# Exploring a minibinder interface with an HMA domain

The target is an HMA domain-containing protein from Cuscuta sect. Cleistogrammica, or possibly one domain of it.

Target sequence: MSNHEVCGMEMRINLDCPACCKKMDRILLRMKEIEKRKIDGKNNMVVVCGRFDYAEVAIKIRKKMRRRVEILDVQMFTAQPE

Starting minibinder: MSLREEARRAFERWAEDEGDLGPEERRELLRIYEEYAERFGVKAAANFFVRDEDESPEEFRRFARESARRLLRRAQ

Predicted starting complex, target first:
């Protein structure tokens, strides 16, 4: 696991209930490896950014939400020291 | 072992458990599985293809085909 690479991952997941968006936000907030998140419940979309193994993140989200997660896109960047 | 071969073997283990796949449908799902694994890795593909106990085989197959269409659009 390289801390030099930042991963952006776009996922599709069913968020058509109001409580589902709140649950997703709570789940993502507690995952330390996620540095930025965007939840678009209207479009059943979640985007996360951070230093993580994206497959492991998708697995965690599927387990915690108990809903299938479809990975739509993954982009890897070489992080610049801040 | 290549990532594509590894994905195919994982799919075949899954397919043995599903039963009732027709030959054409099996080939279509295998192609989708392999493409997903090539883009996102075998671990992600295996997680994608795990069917929940309360999900009917037809619901899953519909989902997989819709996912394939999205993958093809984004590959352009």
């Amino acid at each position: 696991m390289s801390n030099h690479e930042v991963c952006g991952m776009e996922m599709r997941i069913n968020l058509d209930c109001p409580a589902c968006c709140k649950k997703m936000d709570r789940i993502l907030l507690r995952m330390k490896e996620i540095e930025k998140r965007k939840i678009d419940g209207k479009n059943n979309m979640v985007v996360v950014c951070g230093r993580f193994d994206y497959a492991e993140v998708a697995i965690k989200i599927r387990k915690k939400m108990r809903r299938r997660v479809e990975i739509l896109d993954v982009q890897m960047f070489t992080a610049q020291p801040e | 072992m290549s990532l594509r071969e590894e994905a195919r073997r994982a799919f075949e283990r899954w397919a043995e458990d599903e039963g009732d796949l027709g030959p054409e449908e099996r080939r279509e799902l295998l192609r989708i599985y392999e493409e997903y694994a090539e883009r996102f890795g075998v671990k992600a593909a295996a997680n994608f293809f795990v069917r929940d106990e309360d999900e009917s085989p037809e619901e899953f197959r519909r989902f997989a085909r819709e996912s394939a269409r999205r993958l093809l659009r984004r590959a352009q």

All structures and binding outcomes here are computed predictions, not measurements.

## 1. F40Y, A44M, N47K, F60E

Is the variant with F40Y, A44M, N47K and F60E predicted to strengthen or weaken binding?

Result: It is predicted to weaken binding greatly, so the starting design remains the parent, the best design so far. In the parent, binder Phe40 lies against target Ile71, Asp73 and Val74, and binder Ala44 grazes target Ala55 and Ile71. Binder Asn47 and Phe60 meet target Ile59 and Arg68, respectively. The variant cannot be placed reliably on the target, and no single mutation can be blamed.

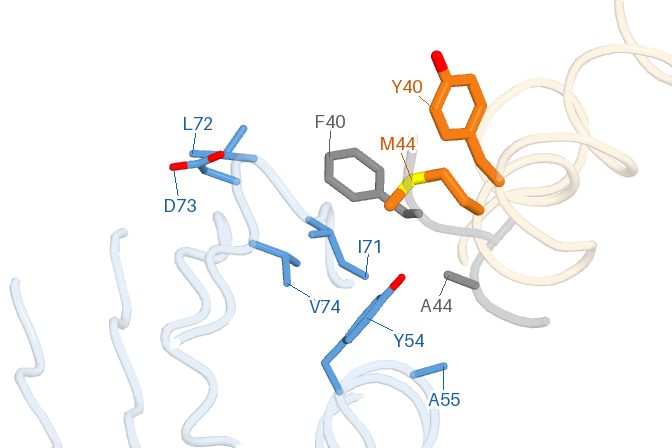
F40Y and A44M overlaid on the parent's pose near target Tyr54, Ala55 and Ile71 to Val74, with old side chains gray, new ones orange and target residues blue. Only one of the repeated predictions is pictured each time, with dashes for its possible hydrogen bonds; only those that persist from model to model count as bonds in the text.

## 2. F40N, R74S

How do F40N and R74S look for binding?

Result: Poor; predicted binding deteriorates sharply, and no dependable complex emerges. Small polar residues replace the binder's Phe40 ring and its Arg74, which forms a salt bridge with target Glu10 and rests on target Leu72. Both packing and charge pairing probably suffer.

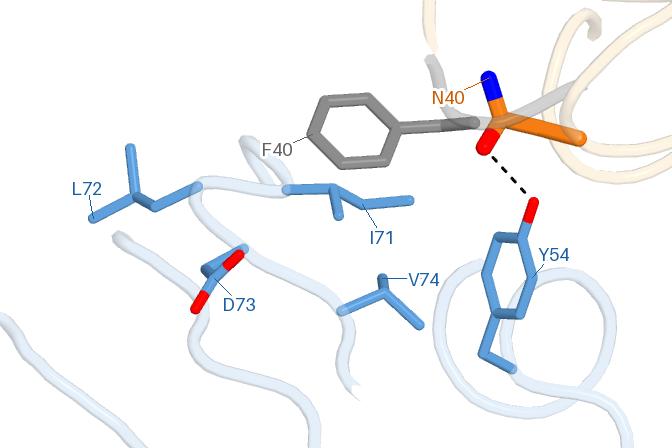
F40N beside target Tyr54 and Ile71 to Val74.

## 3. K43R, N47Y, E55I, F60W

What is your best estimate: do K43R, N47Y, E55I and F60W strengthen, weaken or preserve binding?

Result: They weaken it greatly, by this prediction, leaving the binder's position uncertain. In the parent, binder Lys43 pairs with target Asp53 and Glu56, and binder Glu55 with target Arg68. Isoleucine cannot form the latter salt bridge, and the three larger side chains may crowd the interface.

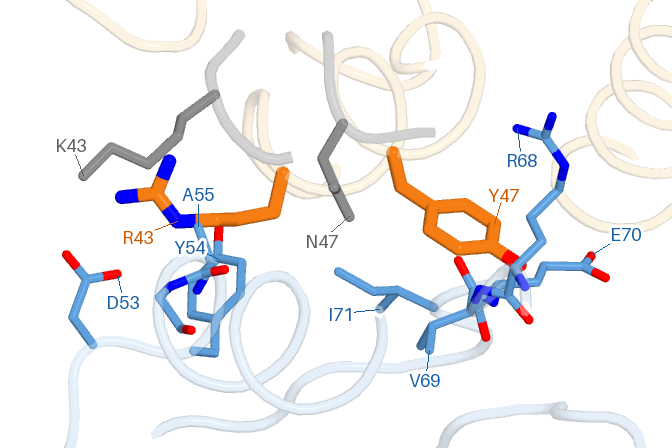
N47Y and K43R overlaid on the parent's pose near target Asp53 to Glu56 and Arg68 to Ile71.

## 4. R51A, R70E

Do R51A and R70E help or hurt?

Result: They hurt predicted binding badly, and the new contacts are unresolved. Binder Arg51 only brushes target Arg68, but binder Arg70 forms a salt bridge with target Glu70 while lying against the like-charged target Arg12. Glutamate might suit that arginine, yet it could also repel target Glu70.

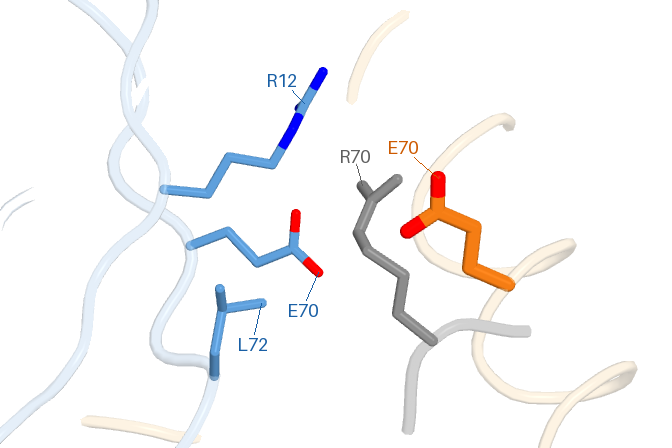
R70E overlaid on the parent's pose near target Arg12, Glu70 and Leu72.

## 5. E55D, F60W

Are E55D and F60W predicted to strengthen or weaken binding?

Result: Neither; predicted binding stays about the same, and the parent is kept. Asp55 in the binder's loop retains the salt bridge to target Arg68, suggesting that a shorter acid suffices. Binder Trp60, despite its larger ring, only skims that arginine, where Phe60 rests against it.

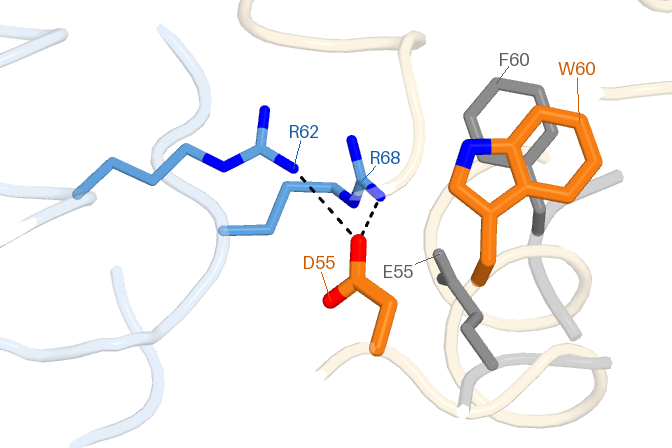
E55D and F60W beside target Arg62 and Arg68.

## 6. Y36L, R51Y, F60V

How does the combination of Y36L, R51Y and F60V look?

Result: Poor; predicted binding declines, with no trustworthy placement. Binder Tyr36 lightly touches target Glu70 and Ile71 in the parent, while binder Arg51 and Phe60 lie by target Arg68. Valine may cover that arginine less well than a ring does, though its effect is not isolated.

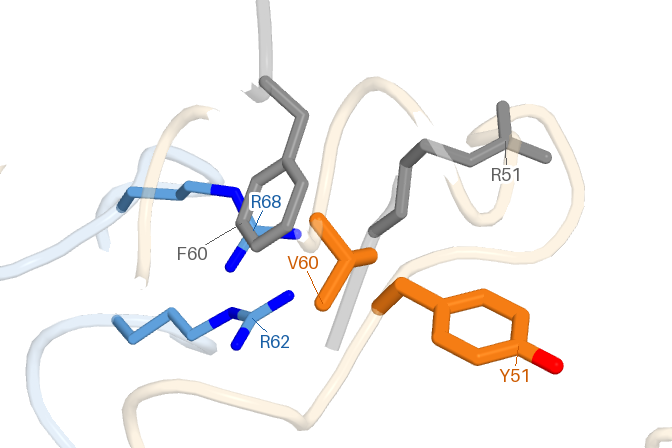
R51Y and F60V beside target Arg62 and Arg68.

## 7. Y36F, S67A

Would you expect Y36F and S67A to strengthen, weaken or preserve binding?

Result: They weaken it greatly, by this prediction. Each removes a hydroxyl, including the one through which binder Ser67 hydrogen-bonds to target Glu70. Without a reliable model of the complex, it is unclear which loss matters.

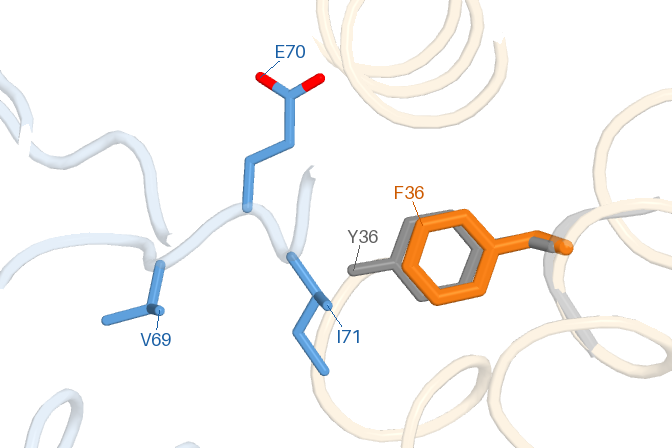
Y36F overlaid on the parent's pose near target Val69, Glu70 and Ile71.

## 8. K43M, R70K

Does pairing K43M with R70K help or hurt?

Result: It hurts predicted binding, and the binder's placement is doubtful. Methionine resembles the greasy stem of binder Lys43 but lacks the charge that pairs with target Asp53 and Glu56. The shorter binder Lys70 may also reach target Glu70 less easily.

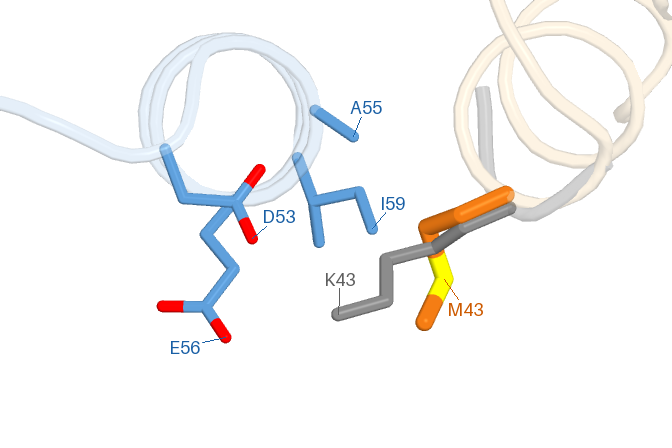
K43M beside target Asp53, Ala55, Glu56 and Ile59.

## 9. Y36W, F63L, R70K, R74M

Are Y36W, F63L, R70K and R74M predicted to strengthen or weaken binding?

Result: They are predicted to weaken it severely, yielding no credible arrangement. Three mutations fall on the binder's fourth helix, where Phe63 lies against target Arg68 and Glu70, and the two arginines pair with target Glu70 and Glu10. Losing the ring and one charge could loosen that helix's grip.

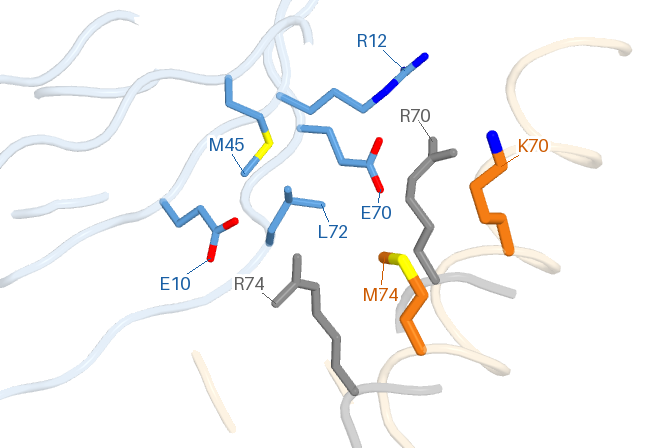
R74M and R70K overlaid on the parent's pose near target Glu10, Arg12, Glu70 and Leu72.

## 10. F40L, V50W

How do F40L and V50W look for binding?

Result: Poor; predicted binding falls steeply, and the new contacts cannot be read. Leucine may cover the target strand around Ile71 less fully than binder Phe40. Bulky tryptophan could also distort the loop where binder Val50 makes backbone hydrogen bonds to target Arg62 and Arg68.

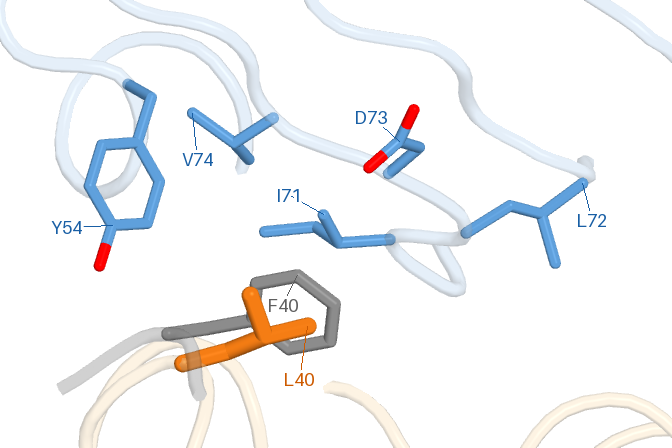
F40L beside target Tyr54 and Ile71 to Val74.

## 11. V50D, S67A, L72R

By your estimate, do V50D, S67A and L72R strengthen, weaken or preserve binding?

Result: They strengthen it greatly, by this prediction, and all three enter the new parent. Binder Asp50 keeps the backbone hydrogen bonds to target Arg62 and Arg68, and its negative charge plausibly suits these arginines. Binder Ala67 packs against target Glu70 in place of serine's hydrogen bond, so that bond appears dispensable. Binder position 72 has no lasting target contact before or after. The credit cannot be divided among them.

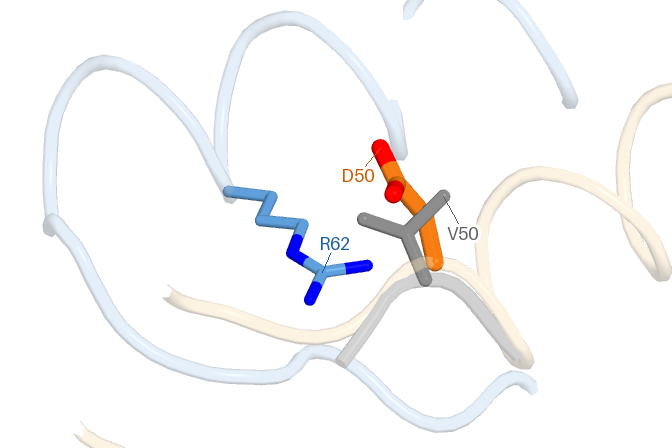
V50D beside target Arg62.

## 12. F40M, A44T, E55L, R74I

Do F40M, A44T, E55L and R74I help or hurt?

Result: They hurt predicted binding severely, leaving no convincing complex. The parent's Phe40 now spans target Ile71 through Val74, and flexible methionine may be a poor substitute. Hydrophobic residues at binder positions 55 and 74 also cannot keep the salt bridges to target Arg68 and Glu10.

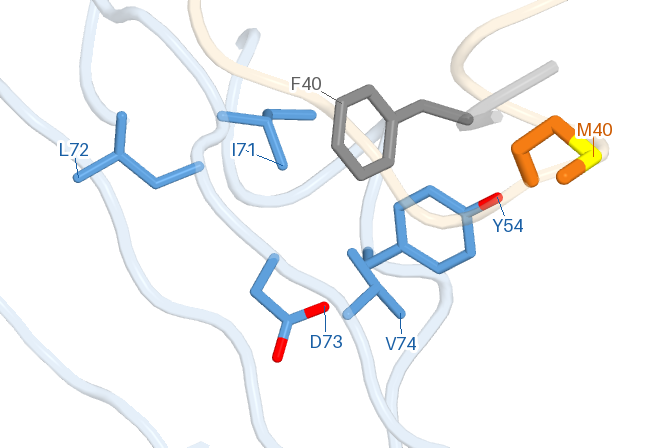
F40M overlaid on the parent's pose near target Tyr54 and Ile71 to Val74.

## 13. Y36I, D50A, R51I, E53L

Is the variant with Y36I, D50A, R51I and E53L predicted to bind more strongly or more weakly?

Result: Much more weakly, with an uncertain predicted position. In this parent, binder Tyr36 hydrogen-bonds to the backbone of target Ile71, which an isoleucine side chain cannot do. The other mutations strip three charges from the binder loop near target Arg62 and Arg68. Either change could contribute.

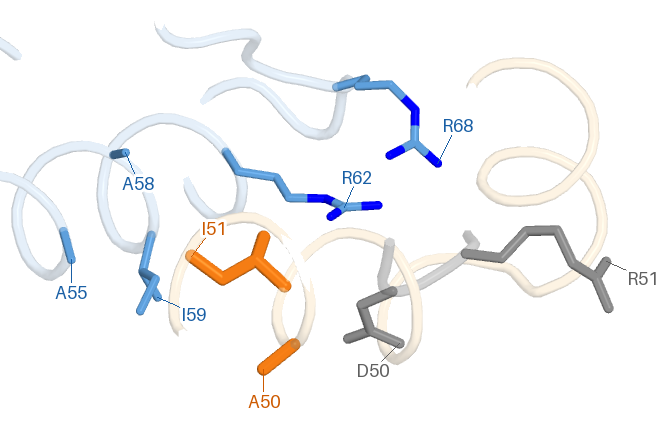
R51I and D50A overlaid on the parent's pose near target Ile59, Arg62 and Arg68.

## 14. L3I, A10G, N47A, F63Y

How do L3I, A10G, N47A and F63Y look for binding?

Result: Promising; predicted binding improves, and all four are carried forward. Like the residues they replace, binder Ala47 touches target Ile59 and makes a backbone hydrogen bond to target Arg62, and binder Tyr63 rests on target Arg68. Binder positions 3 and 10, in the first helix, still make no sustained target contact.

Elsewhere, binder Glu55 gains packing against target Arg68 as binder Phe48 loses it, and binder Lys43 no longer packs against target Ile59. These shifts do not clearly explain the gain.

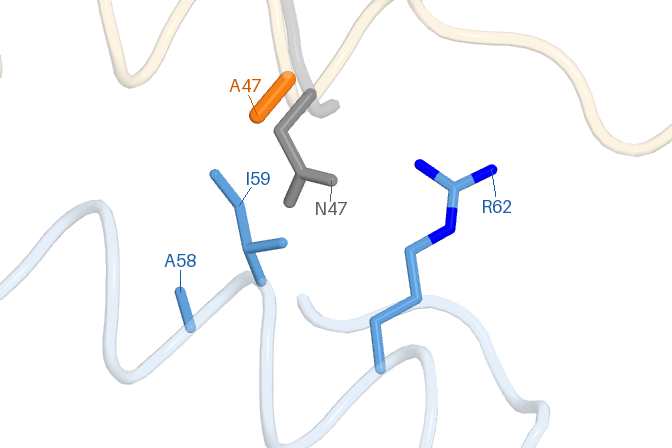
N47A beside target Ala58, Ile59 and Arg62.

## 15. F40M, E55Y, R70D

Would you estimate that F40M, E55Y and R70D strengthen, weaken or preserve binding?

Result: They weaken it sharply, by this prediction, with no secure placement. The binder gives up its Phe40 ring and the charges that pair with target Arg68 and Glu70. Its new Asp70 may also repel that glutamate.

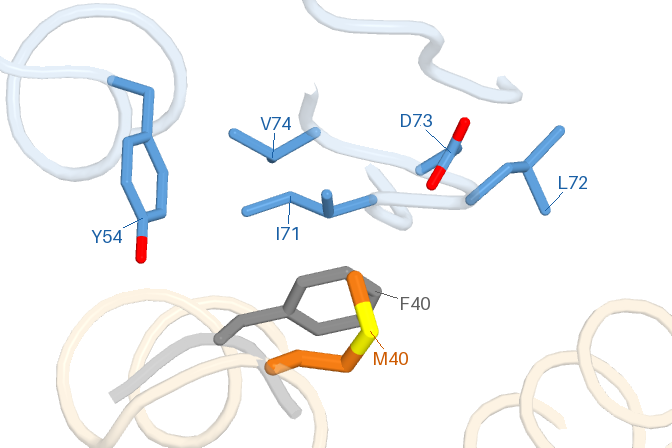
F40M overlaid on the parent's pose near target Tyr54 and Ile71 to Val74.

## 16. E53P, A68G

Do E53P and A68G help or hurt?

Result: They help predicted binding, and this variant becomes the parent. Neither binder position touches the target consistently before or after, so contacts do not explain the gain. Proline might stiffen the binder's loop, but its effect cannot be separated from that of the glycine in the fourth helix.

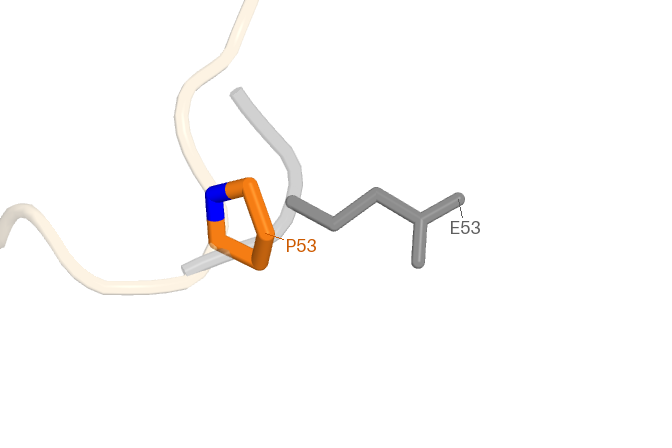
E53P, with no target residue near enough to draw.

## 17. F48L, E55R, R70S, R74K

Are F48L, E55R, R70S and R74K predicted to strengthen or weaken binding?

Result: They are predicted to weaken it greatly, and the complex is poorly defined. The parent's Phe48 rests on target Glu70, which also pairs with binder Arg70, so that glutamate may lose two partners. E55R meanwhile replaces the acid facing target Arg68 with a potentially repulsive positive charge.

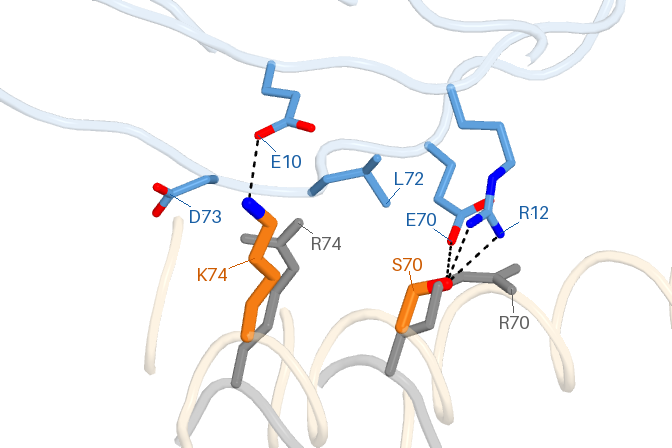
R70S and R74K beside target Glu10, Arg12, Glu70 and Leu72.

## 18. D52W, F60W, R70Y, R74K

How does the variant with D52W, F60W, R70Y and R74K look?

Result: Poor; predicted binding drops steeply, with no dependable geometry. Binder Asp52 only grazes target Arg62 and Arg68 in this parent, but tryptophan may crowd them. Binder Tyr70 cannot form a salt bridge with target Glu70, and binder Lys74 has less reach toward target Glu10. F60W, tolerated in variant 5, is a less likely cause.

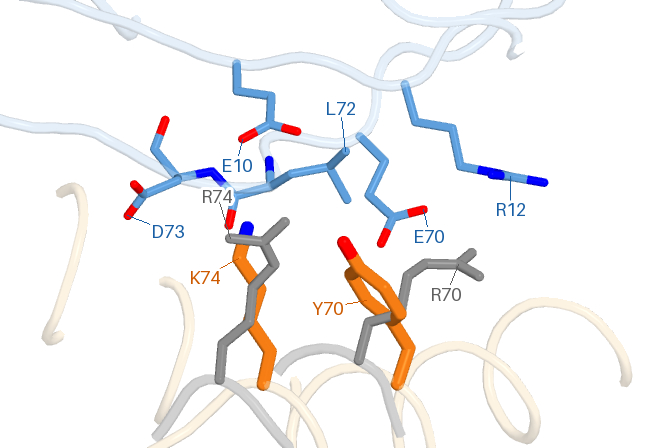
R70Y and R74K overlaid on the parent's pose near target Glu10, Arg12, Glu70 and Leu72.

## 19. R51A, E55A

What is your estimate for R51A and E55A: is binding strengthened, weakened or preserved?

Result: Greatly weakened, by this prediction, and the new contacts are uncertain. Binder Arg51 only brushes target Arg62, whereas binder Glu55 forms a salt bridge with target Arg68. Losing that bridge is a plausible cause, although every variant that replaces Arg51 also fares worse.

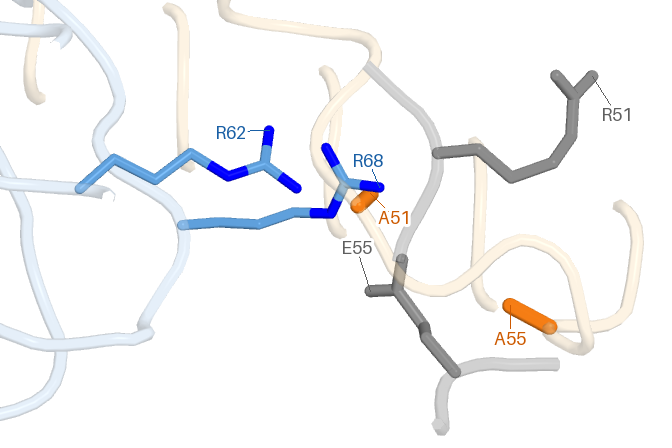
E55A and R51A overlaid on the parent's pose near target Arg62 and Arg68.

## The best design and what the target favors

Variant 16 is the best overall, with far better predicted binding than the start and a confidently modelled interface. It carries L3I, A10G, N47A, V50D, E53P, F63Y, S67A, A68G and L72R.

Final sequence: MSIREEARRGFERWAEDEGDLGPEERRELLRIYEEYAERFGVKAAAAFFDRDPDESPEEFRRYAREAGRRLRRRAQ

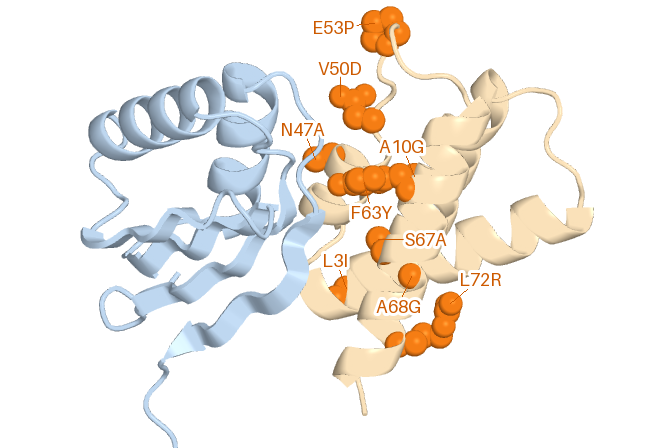
The final complex, with the target pale blue, the binder pale orange and side chains that differ from the start as orange spheres.

Because every variant combines mutations, preferences at single positions are inferences. Along the target strand from Glu70 to Val74, the predictions favor binder aromatics: Phe40 for broad packing, Tyr36 for its hydrogen bond, and Phe48 against target Glu70. Alanine suffices at binder positions 47 and 67, facing target Ile59 and Glu70.

Around target Arg62 and Arg68, they favor an acidic binder loop, with Asp50 making backbone hydrogen bonds and glutamate or aspartate at position 55 forming a salt bridge. Rings at binder positions 60 and 63 add packing against target Arg68. The target's acids call for positive partners: binder Lys43 for target Asp53 and Glu56, binder Arg70 for target Glu70, and binder Arg74 for target Glu10.

The predictions argue against replacing the binder's Tyr36, Phe40 or Arg51, and against neutralizing or reversing its charges at positions 43, 55, 70 and 74. Even swaps between lysine and arginine deserve caution, since they appear only in variants predicted to bind worse.